Mutations in a nanobody designed against the phage transcriptional regulator AlpA from Burkholderiaceae

Target sequence: MANKSTPTEARLVLPQDGVSRFTQIAAFLPFSRETWRKLVRDGKAPQPIRIGDRCTVWKNADIHAWLASPNTYQVN

Starting nanobody, numbered sequentially: QVKLEESGGGLVQAGGSLRLSCAASERTDNILYMAWFRQAPGAEREFVAVIFIGFGTTYYADSVKGRFTISRDNAKVTVYLQMNNLKREDTAVYFCAVLRLVRGGSNLVLELYWGQGTQVTVSS

Folding the sequences together gives this model.
Amino acid sequence: MANKSTPTEARLVLPQDGVSRFTQIAAFLPFSRETWRKLVRDGKAPQPIRIGDRCTVWKNADIHAWLASPNTYQVN
Amino acid sequence: QVKLEESGGGLVQAGGSLRLSCAASERTDNILYMAWFRQAPGAEREFVAVIFIGFGTTYYADSVKGRFTISRDNAKVTVYLQMNNLKREDTAVYFCAVLRLVRGGSNLVLELYWGQGTQVTVSS
């Protein structure tokens, strides 16, 4: 009898190259666009790039670095 | 495969306090954040609080700010939610969530794990 190999949670994939809009990265963020904007403003998330007058994106490499940052600081 | 188990829920009177815990089945160094969500009957699951492991930054939903505190055990994959001054509106099933980096390479692979939930009921 084969065991079901079912992930208990969703698997999320972000390409290494290119850029993403917030809607493309939202699937792996726990919080709203408003919270993400606060993180960006506070320097706690990557700065966006504006493309034209209505398109805001983040470099995928920067999102990777932010998500994969080593545990170098912790607040108890 | 990481399993999450919440505990600490229960029945409490308005104004009271509870502390929720969520423990992972195994230790890992690749956790990016730990979070709590809640879902009241007939409602969509909503964000409550998150703690990012790298910088220790915390964020809270406006509805719980000042009353709830998220924290973690530095030595293990355990996240806590201290809930003070509880209100009837806080009644919900509370879920912990953990985002883990599975691997890098050509694409970043992430897994978002959810616990089974623990019931919190606030009576008048």
């Amino acid at each position: 009898m084969a065991n079901k190999s079912t992930p208990t949670e969703a698997r999320l994939v972000l390409p290494q190259d290119g850029v993403s809009r917030f809607t493309q990265i939202a699937a792996f963020l726990p919080f709203s666009r408003e919270t993400w904007r606060k993180l960006v403003r506070d320097g706690k998330a990557p700065q966006p790039i504006r493309i034209g007058d209505r398109c805001t994106v983040w470099k995928n490499a920067d999102i990777h670095a932010w998500l994969a940052s080593p545990n170098t600081y912790q607040v108890n | 495969q990481v399993k999450l188990e919440e505990s600490g829920g229960g029945l409490v009177q308005a104004g009271g306090s509870l502390r929720l815990s969520c423990a992972a089945s195994e230790r890992t160094d690749n956790i990016l954040y730990m979070a709590w969500f809640r879902q009241a009957p007939g409602a969509e699951r909503e964000f409550v609080a998150v703690i990012f492991i790298g910088f220790g930054t915390t964020y809270y939903a406006d509805s719980v700010k000042g009353r709830f505190t998220i924290s973690r055990d530095n030595a293990k994959v355990t996240v806590y939610l201290q809930m003070n001054n509880l209100k009837r509106e806080d009644t919900a099933v509370y879920f912990c969530a953990v985002l883990r980096l599975v691997r890098g390479g050509s694409n970043l692979v992430l897994e978002l794990y959810w616990g089974q939930g623990t019931q919190v009921t606030v009576s008048s």

All structures and outcomes described here were predicted by computation, and none was measured.

Candidate 1. Once Leu101Tyr was introduced into the binder's CDR3, the predicted interaction with the target persisted essentially unaltered. Neither leucine nor the aromatic tyrosine gave a reliable binding pose, so no contacts could be compared. The starting design remained the reference, the best design so far.

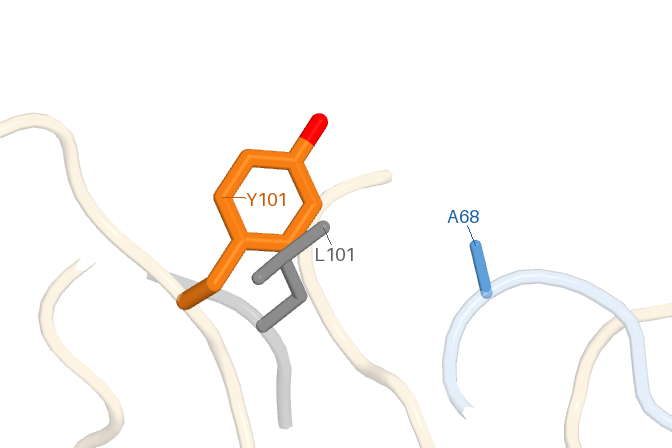
Leu101Tyr with target Ala68, showing the old side chain in gray, the new one in orange and the target's residues in blue. The close-ups each come from a single predicted structure, whose polar contacts are dashed; a bond that most other predictions lack is treated as absent in the text.

Candidate 2. With Leu101Arg, the binder was predicted to bind more tightly than the reference. A pose could now be assigned, but the positively charged arginine made no consistent contact with the target, so its contacts did not explain the gain. This candidate became the reference.

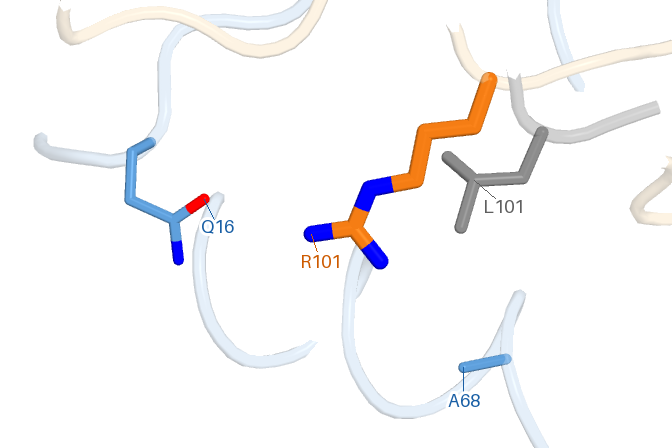
Leu101Arg with target Gln16 and Ala68.

Candidate 3. Carrying Tyr33Val in CDR1, the nanobody was predicted to be a far weaker binder. Tyrosine had hydrogen-bonded to the backbone of target Phe28 and packed against Phe28 and Pro30. Valine is shorter and has no hydroxyl group, which probably explains why no reliable pose remained. Tyr33 was kept.

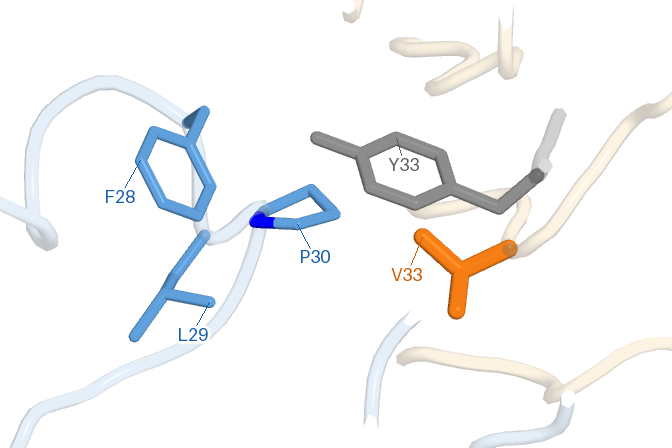
Tyr33Val with target Phe28, Leu29 and Pro30.

Candidate 4. Once Tyr59Leu was introduced into CDR2, the modelled interaction weakened. The tyrosine ring had rested against target Phe31 and Leu39, and with leucine the pose became uncertain. Hydrophobic character alone seemed insufficient for this patch, which may need the reach and flat face of a ring. The mutation was dropped.

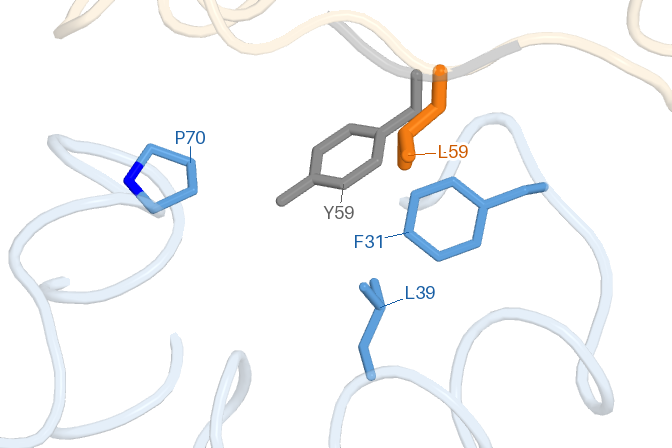
Tyr59Leu with target Phe31, Leu39 and Pro70.

Candidate 5. With Val50Ala and Phe52Tyr in CDR2 and Asn107Leu in CDR3, the binder was expected to bind more loosely. In the reference, Val50 had touched target Pro30, Phe52 had lain against Pro30, Trp66 and Pro70, and Asn107 had met Pro15. The candidate had no dependable pose. A smaller side chain at 50 or an added hydroxyl at 52 could have disturbed the nonpolar packing, but no single mutation could be blamed. None was kept.

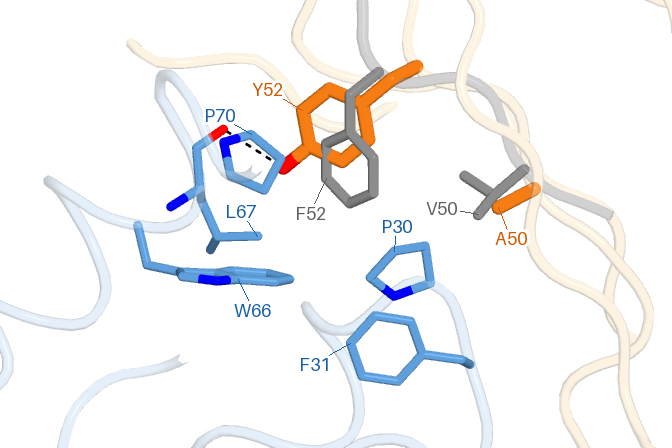
Phe52Tyr and Val50Ala with target Pro30, Phe31, Trp66, Leu67 and Pro70.

Candidate 6. Carrying Phe55Ile in CDR2, the nanobody was predicted to bind about as well as the reference. Phenylalanine had contacted target Ser69, Asn71 and Thr72, whereas isoleucine reached only Asn71, and binder Leu32 lost contact with target Leu67. The ring apparently contributed little against these polar residues. The reference was unchanged.

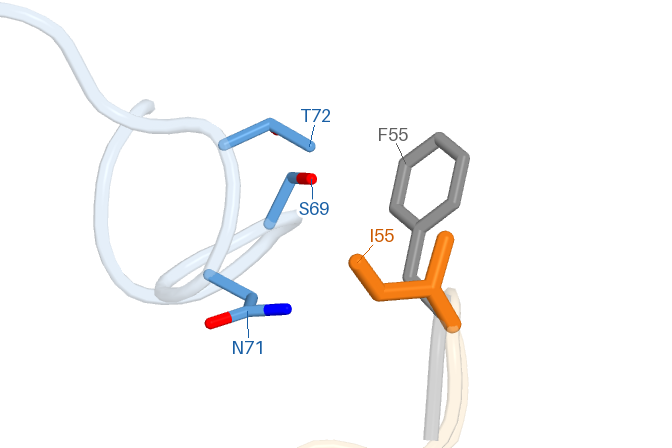
Phe55Ile with target Ser69, Asn71 and Thr72.

Candidate 7. Once Phe55Gly was introduced, the computed interaction strengthened. The ring's contacts gave way to a hydrogen bond from the glycine backbone to target Asn71, although binder Thr57 lost its hydrogen bond and packing with that residue. Glycine may have let the main chain approach in a way that neither phenylalanine nor isoleucine allowed. This candidate became the reference.

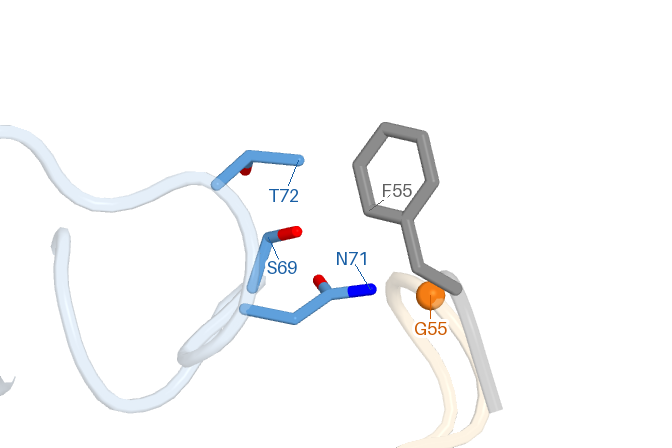
Phe55Gly with target Ser69, Asn71 and Thr72.

Candidate 8. With Leu99Phe in CDR3, predicted binding was much like that of the reference. Phenylalanine kept leucine's contact with target Phe28 and also reached Leu12. Elsewhere, binder Thr57 packed against target Asn71, and binder Trp114 formed a main-chain hydrogen bond with target Thr8. The additions brought no clear benefit, suggesting that either hydrophobic residue sufficed. Leu99 was kept.

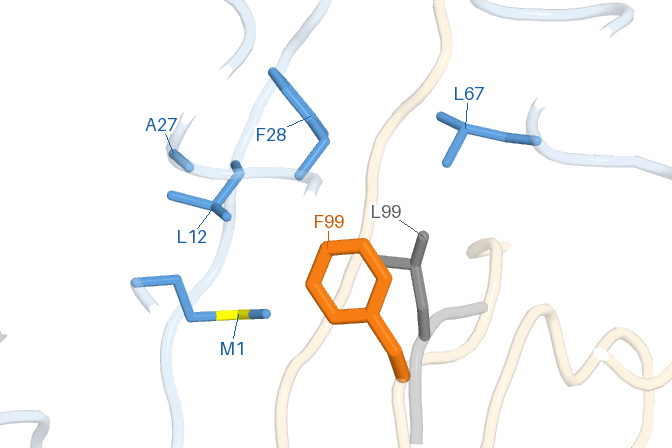
Leu99Phe with target Leu12, Ala27, Phe28 and Leu67.

Candidate 9. Carrying Phe52Leu, the nanobody was expected to be a much weaker binder. Phenylalanine had spanned target Pro30, Trp66 and Pro70, and leucine left no trustworthy pose. Aromatic rings stack well against proline and tryptophan, and the smaller, branched leucine probably could not fill the same space. Phe52 was kept.

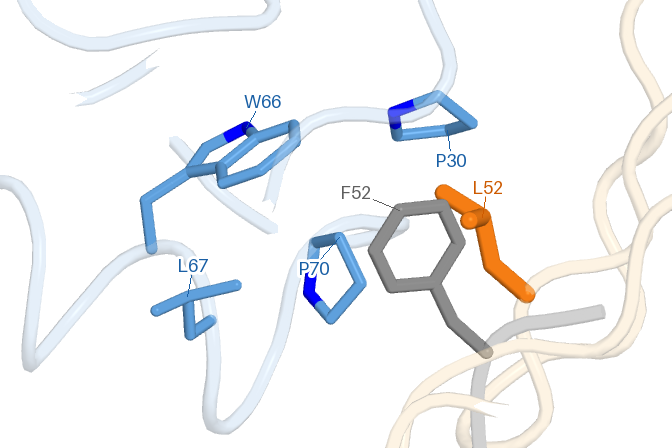
Phe52Leu with target Pro30, Trp66, Leu67 and Pro70.

Candidate 10. Once Glu111Lys was introduced into CDR3, the modelled interaction stayed about the same. Glutamate had sat near the like charge of target Glu9, while lysine only grazed Ala10. Removing that repulsion was apparently not enough when the replacement made so little contact. The reference was unchanged.

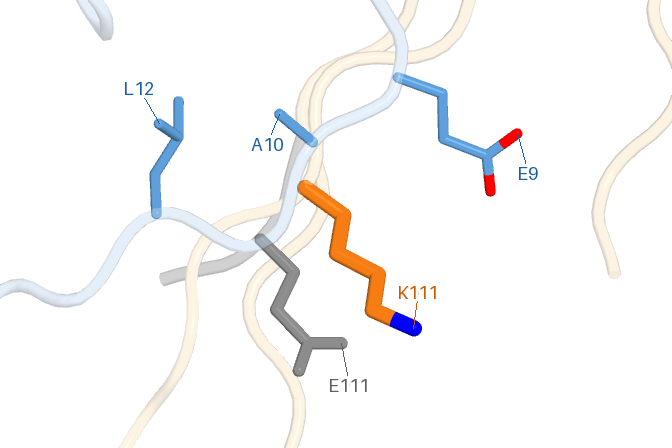
Glu111Lys with target Glu9, Ala10 and Leu12.

Candidate 11. With Glu111Leu, the binder was predicted to bind more tightly. Leucine also removed the like-charge pairing with Glu9, but it packed against target Arg11 as well, and binder Leu110 gained contact with target Leu12. The comparison with lysine suggested that the benefit lay in packing along this target strand, where arginine's long side chain offers some nonpolar surface. This candidate became the reference.

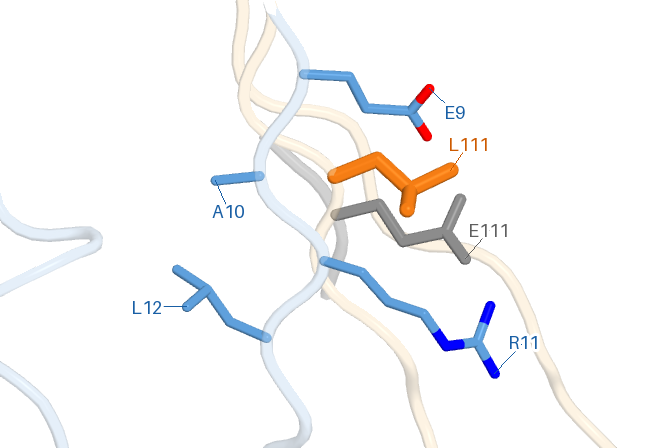
Glu111Leu with target Glu9, Ala10, Arg11 and Leu12.

Candidate 12. Carrying Gly54Leu in CDR2, the nanobody was predicted to be a weaker binder. Glycine had lightly brushed the target from Ala68 through Asn71, whereas leucine packed against Ser69 alone. A bulky side chain may have held the loop away from this surface or restricted its backbone. Gly54 was kept.

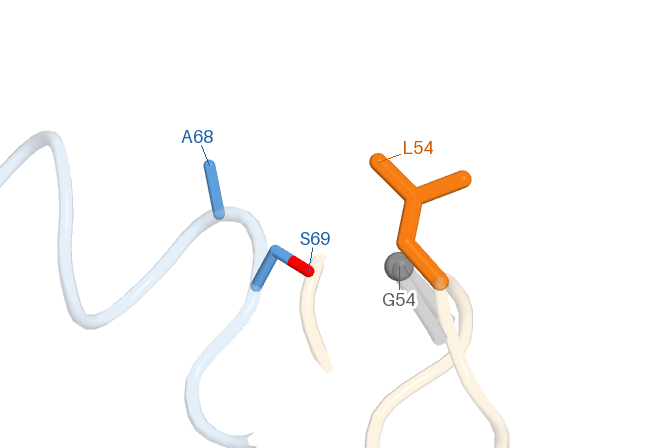
Gly54Leu with target Ala68 and Ser69.

Candidate 13. Once Asn107Asp, Leu110Ala and Leu111Tyr were introduced together into CDR3, the predicted interaction strengthened. Residue 107 moved from target Val13 to pack against Pro15 and hydrogen-bond to the Gln16 backbone. Ala110 kept the main-chain hydrogen bond with target Leu12 but gave up leucine's packing against Leu12, Leu14 and Phe28. Tyr111 retained the packing against target Arg11 and added a hydrogen bond to it. Binder Ser106, Leu108 and Val109 gained contacts with target Gln16, Phe28 and Val13, respectively, while Leu108 left Gln16 and binder Arg101 lost its hydrogen bonds to target His64. The loop may have settled better along the target strand, but the mutations' contributions could not be separated. All three entered the reference.

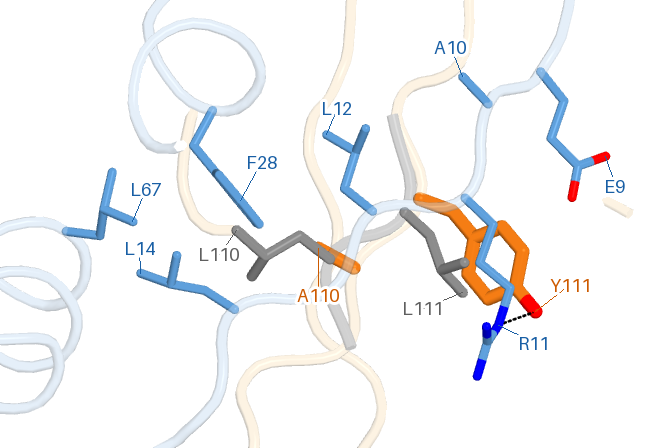
Leu110Ala and Leu111Tyr with target Ala10, Arg11, Leu12, Leu14 and Phe28.

Candidate 14. With Arg101Ala, Ser106Gly and Tyr111Asp in CDR3, the binder was expected to bind more loosely. Residue 101 lost a faint contact with target His64. Gly106 only skimmed target Gln16 and His64, where serine had packed against and hydrogen-bonded to Gln16. Asp111 replaced tyrosine's packing and hydrogen bond with a salt bridge to target Arg11. Elsewhere, binder Arg103 gained a hydrogen bond to target His64 and packing shifted along CDR3, while binder Tyr33 lost its hydrogen bond to target Phe28. The new salt bridge apparently did not offset the losses, which could not be assigned to one mutation. None was kept.

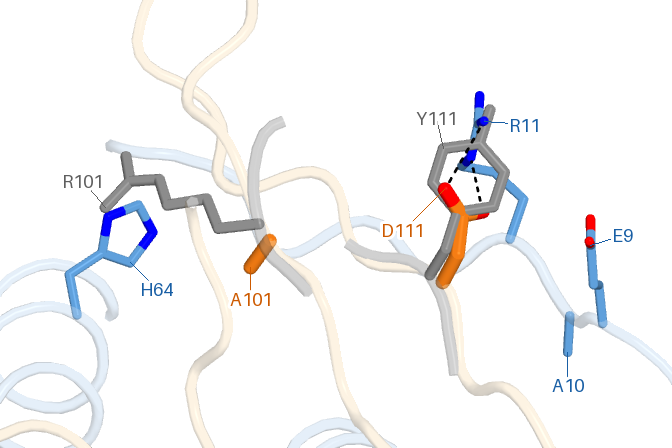
Tyr111Asp and Arg101Ala with target Glu9, Ala10, Arg11 and His64.

Candidate 15. Carrying Leu108Phe in CDR3, the nanobody was predicted to bind more weakly. Phenylalanine preserved the main-chain hydrogen bond with target Leu14 and the packing against Leu14, Phe28 and His64, and it also reached Leu67. Binder Ala110 gained contact with target Phe28, while binder Ser106 lost its packing against target Gln16. These contacts did not clearly explain the decline, though the ring may have crowded the site. Leu108 was kept.

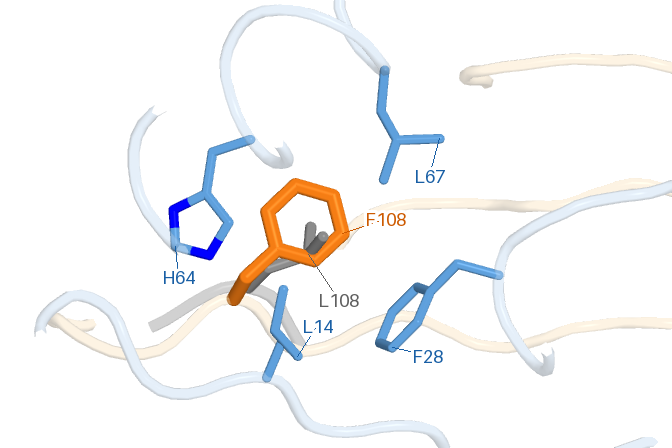
Leu108Phe with target Leu14, Phe28, His64 and Leu67.

Candidate 16. Once Tyr33Val was introduced into the current reference, the modelled interaction weakened sharply, as in candidate 3. Valine still touched target Pro30, but the hydrogen bond to the Phe28 backbone was gone and the pose shifted. Binder Phe47 and Val50 left target Pro30, and binder Thr57 lost its hydrogen bond to the target Asn71 backbone. Binder Ala35, Phe37 and Phe47 instead met target Pro30, Phe31 and Ser32, respectively. Tyr33 thus appeared to set the binder's position and was kept.

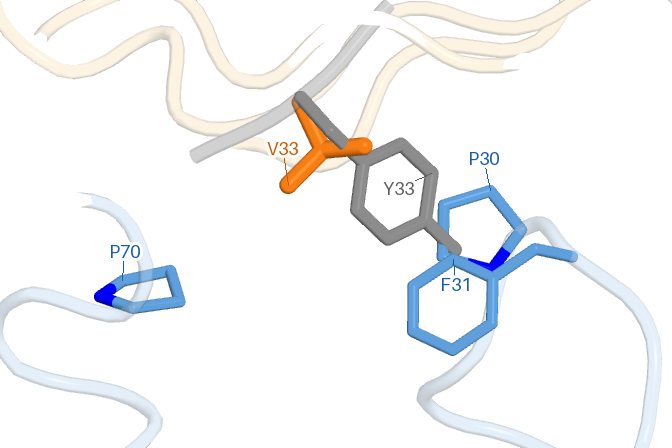
Tyr33Val with target Pro30, Phe31 and Pro70, showing the old binder laid onto the new pose.

Candidate 17. With Leu99Asp, the binder was predicted to bind far more loosely. Leucine had packed against target Phe28, and aspartate gave no reliable pose. Since phenylalanine had been tolerated here, the likely cause was the placement of a short, charged side chain against a nonpolar surface. Leu99 was kept.

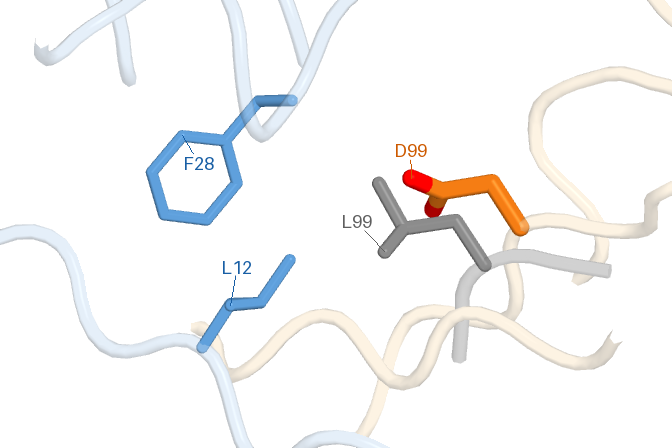
Leu99Asp with target Leu12 and Phe28.

Candidate 13 was the best design overall. It differed from the start by Leu101Arg, Phe55Gly, Asn107Asp, Leu110Ala and Glu111Tyr, had a confidently modelled interface and was predicted to bind far better.

Final sequence: QVKLEESGGGLVQAGGSLRLSCAASERTDNILYMAWFRQAPGAEREFVAVIFIGGGTTYYADSVKGRFTISRDNAKVTVYLQMNNLKREDTAVYFCAVLRRVRGGSDLVAYLYWGQGTQVTVSS

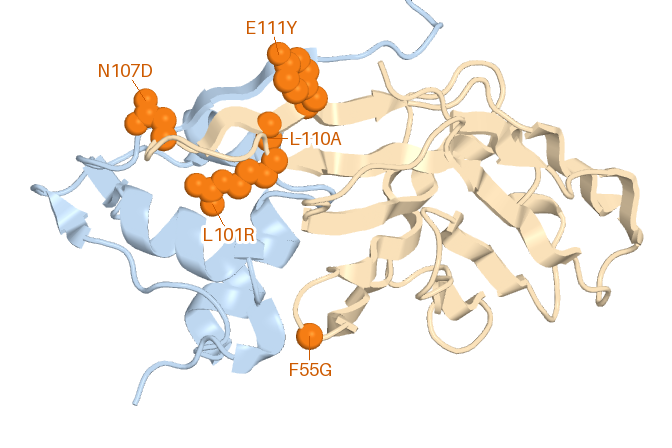
The whole final complex, with the target in pale blue, the binder in pale orange and the side chains that differ from the start as orange spheres.

The predictions favored a binder that covered the target's nonpolar surface with aromatic rings: Tyr33 on Pro30 with a hydrogen bond to the Phe28 backbone, Phe52 on Trp66 and Pro70, and Tyr59 on Phe31 and Leu39. Binder Phe37, Phe47 and Val50 added packing around target Pro30. Position 99 needed a hydrophobic side chain against target Phe28, and leucine suited position 108 better than phenylalanine. Near target Ala68 to Asn71, glycine was preferred at binder positions 54 and 55.

The predictions also favored CDR3 lying along the target strand, with main-chain hydrogen bonds from binder Leu108, Ala110 and Leu112 to target Leu14, Leu12 and Ala10. The best design paired polar Ser106 and Asp107 with target Gln16 and placed an uncharged side chain at 111 against target Arg11. Arginine was preferred at 101, for reasons the contacts left unclear. The changes to avoid were smaller aliphatic residues at 33, 52 or 59, a negative charge at 99, and added bulk at 54 or 108.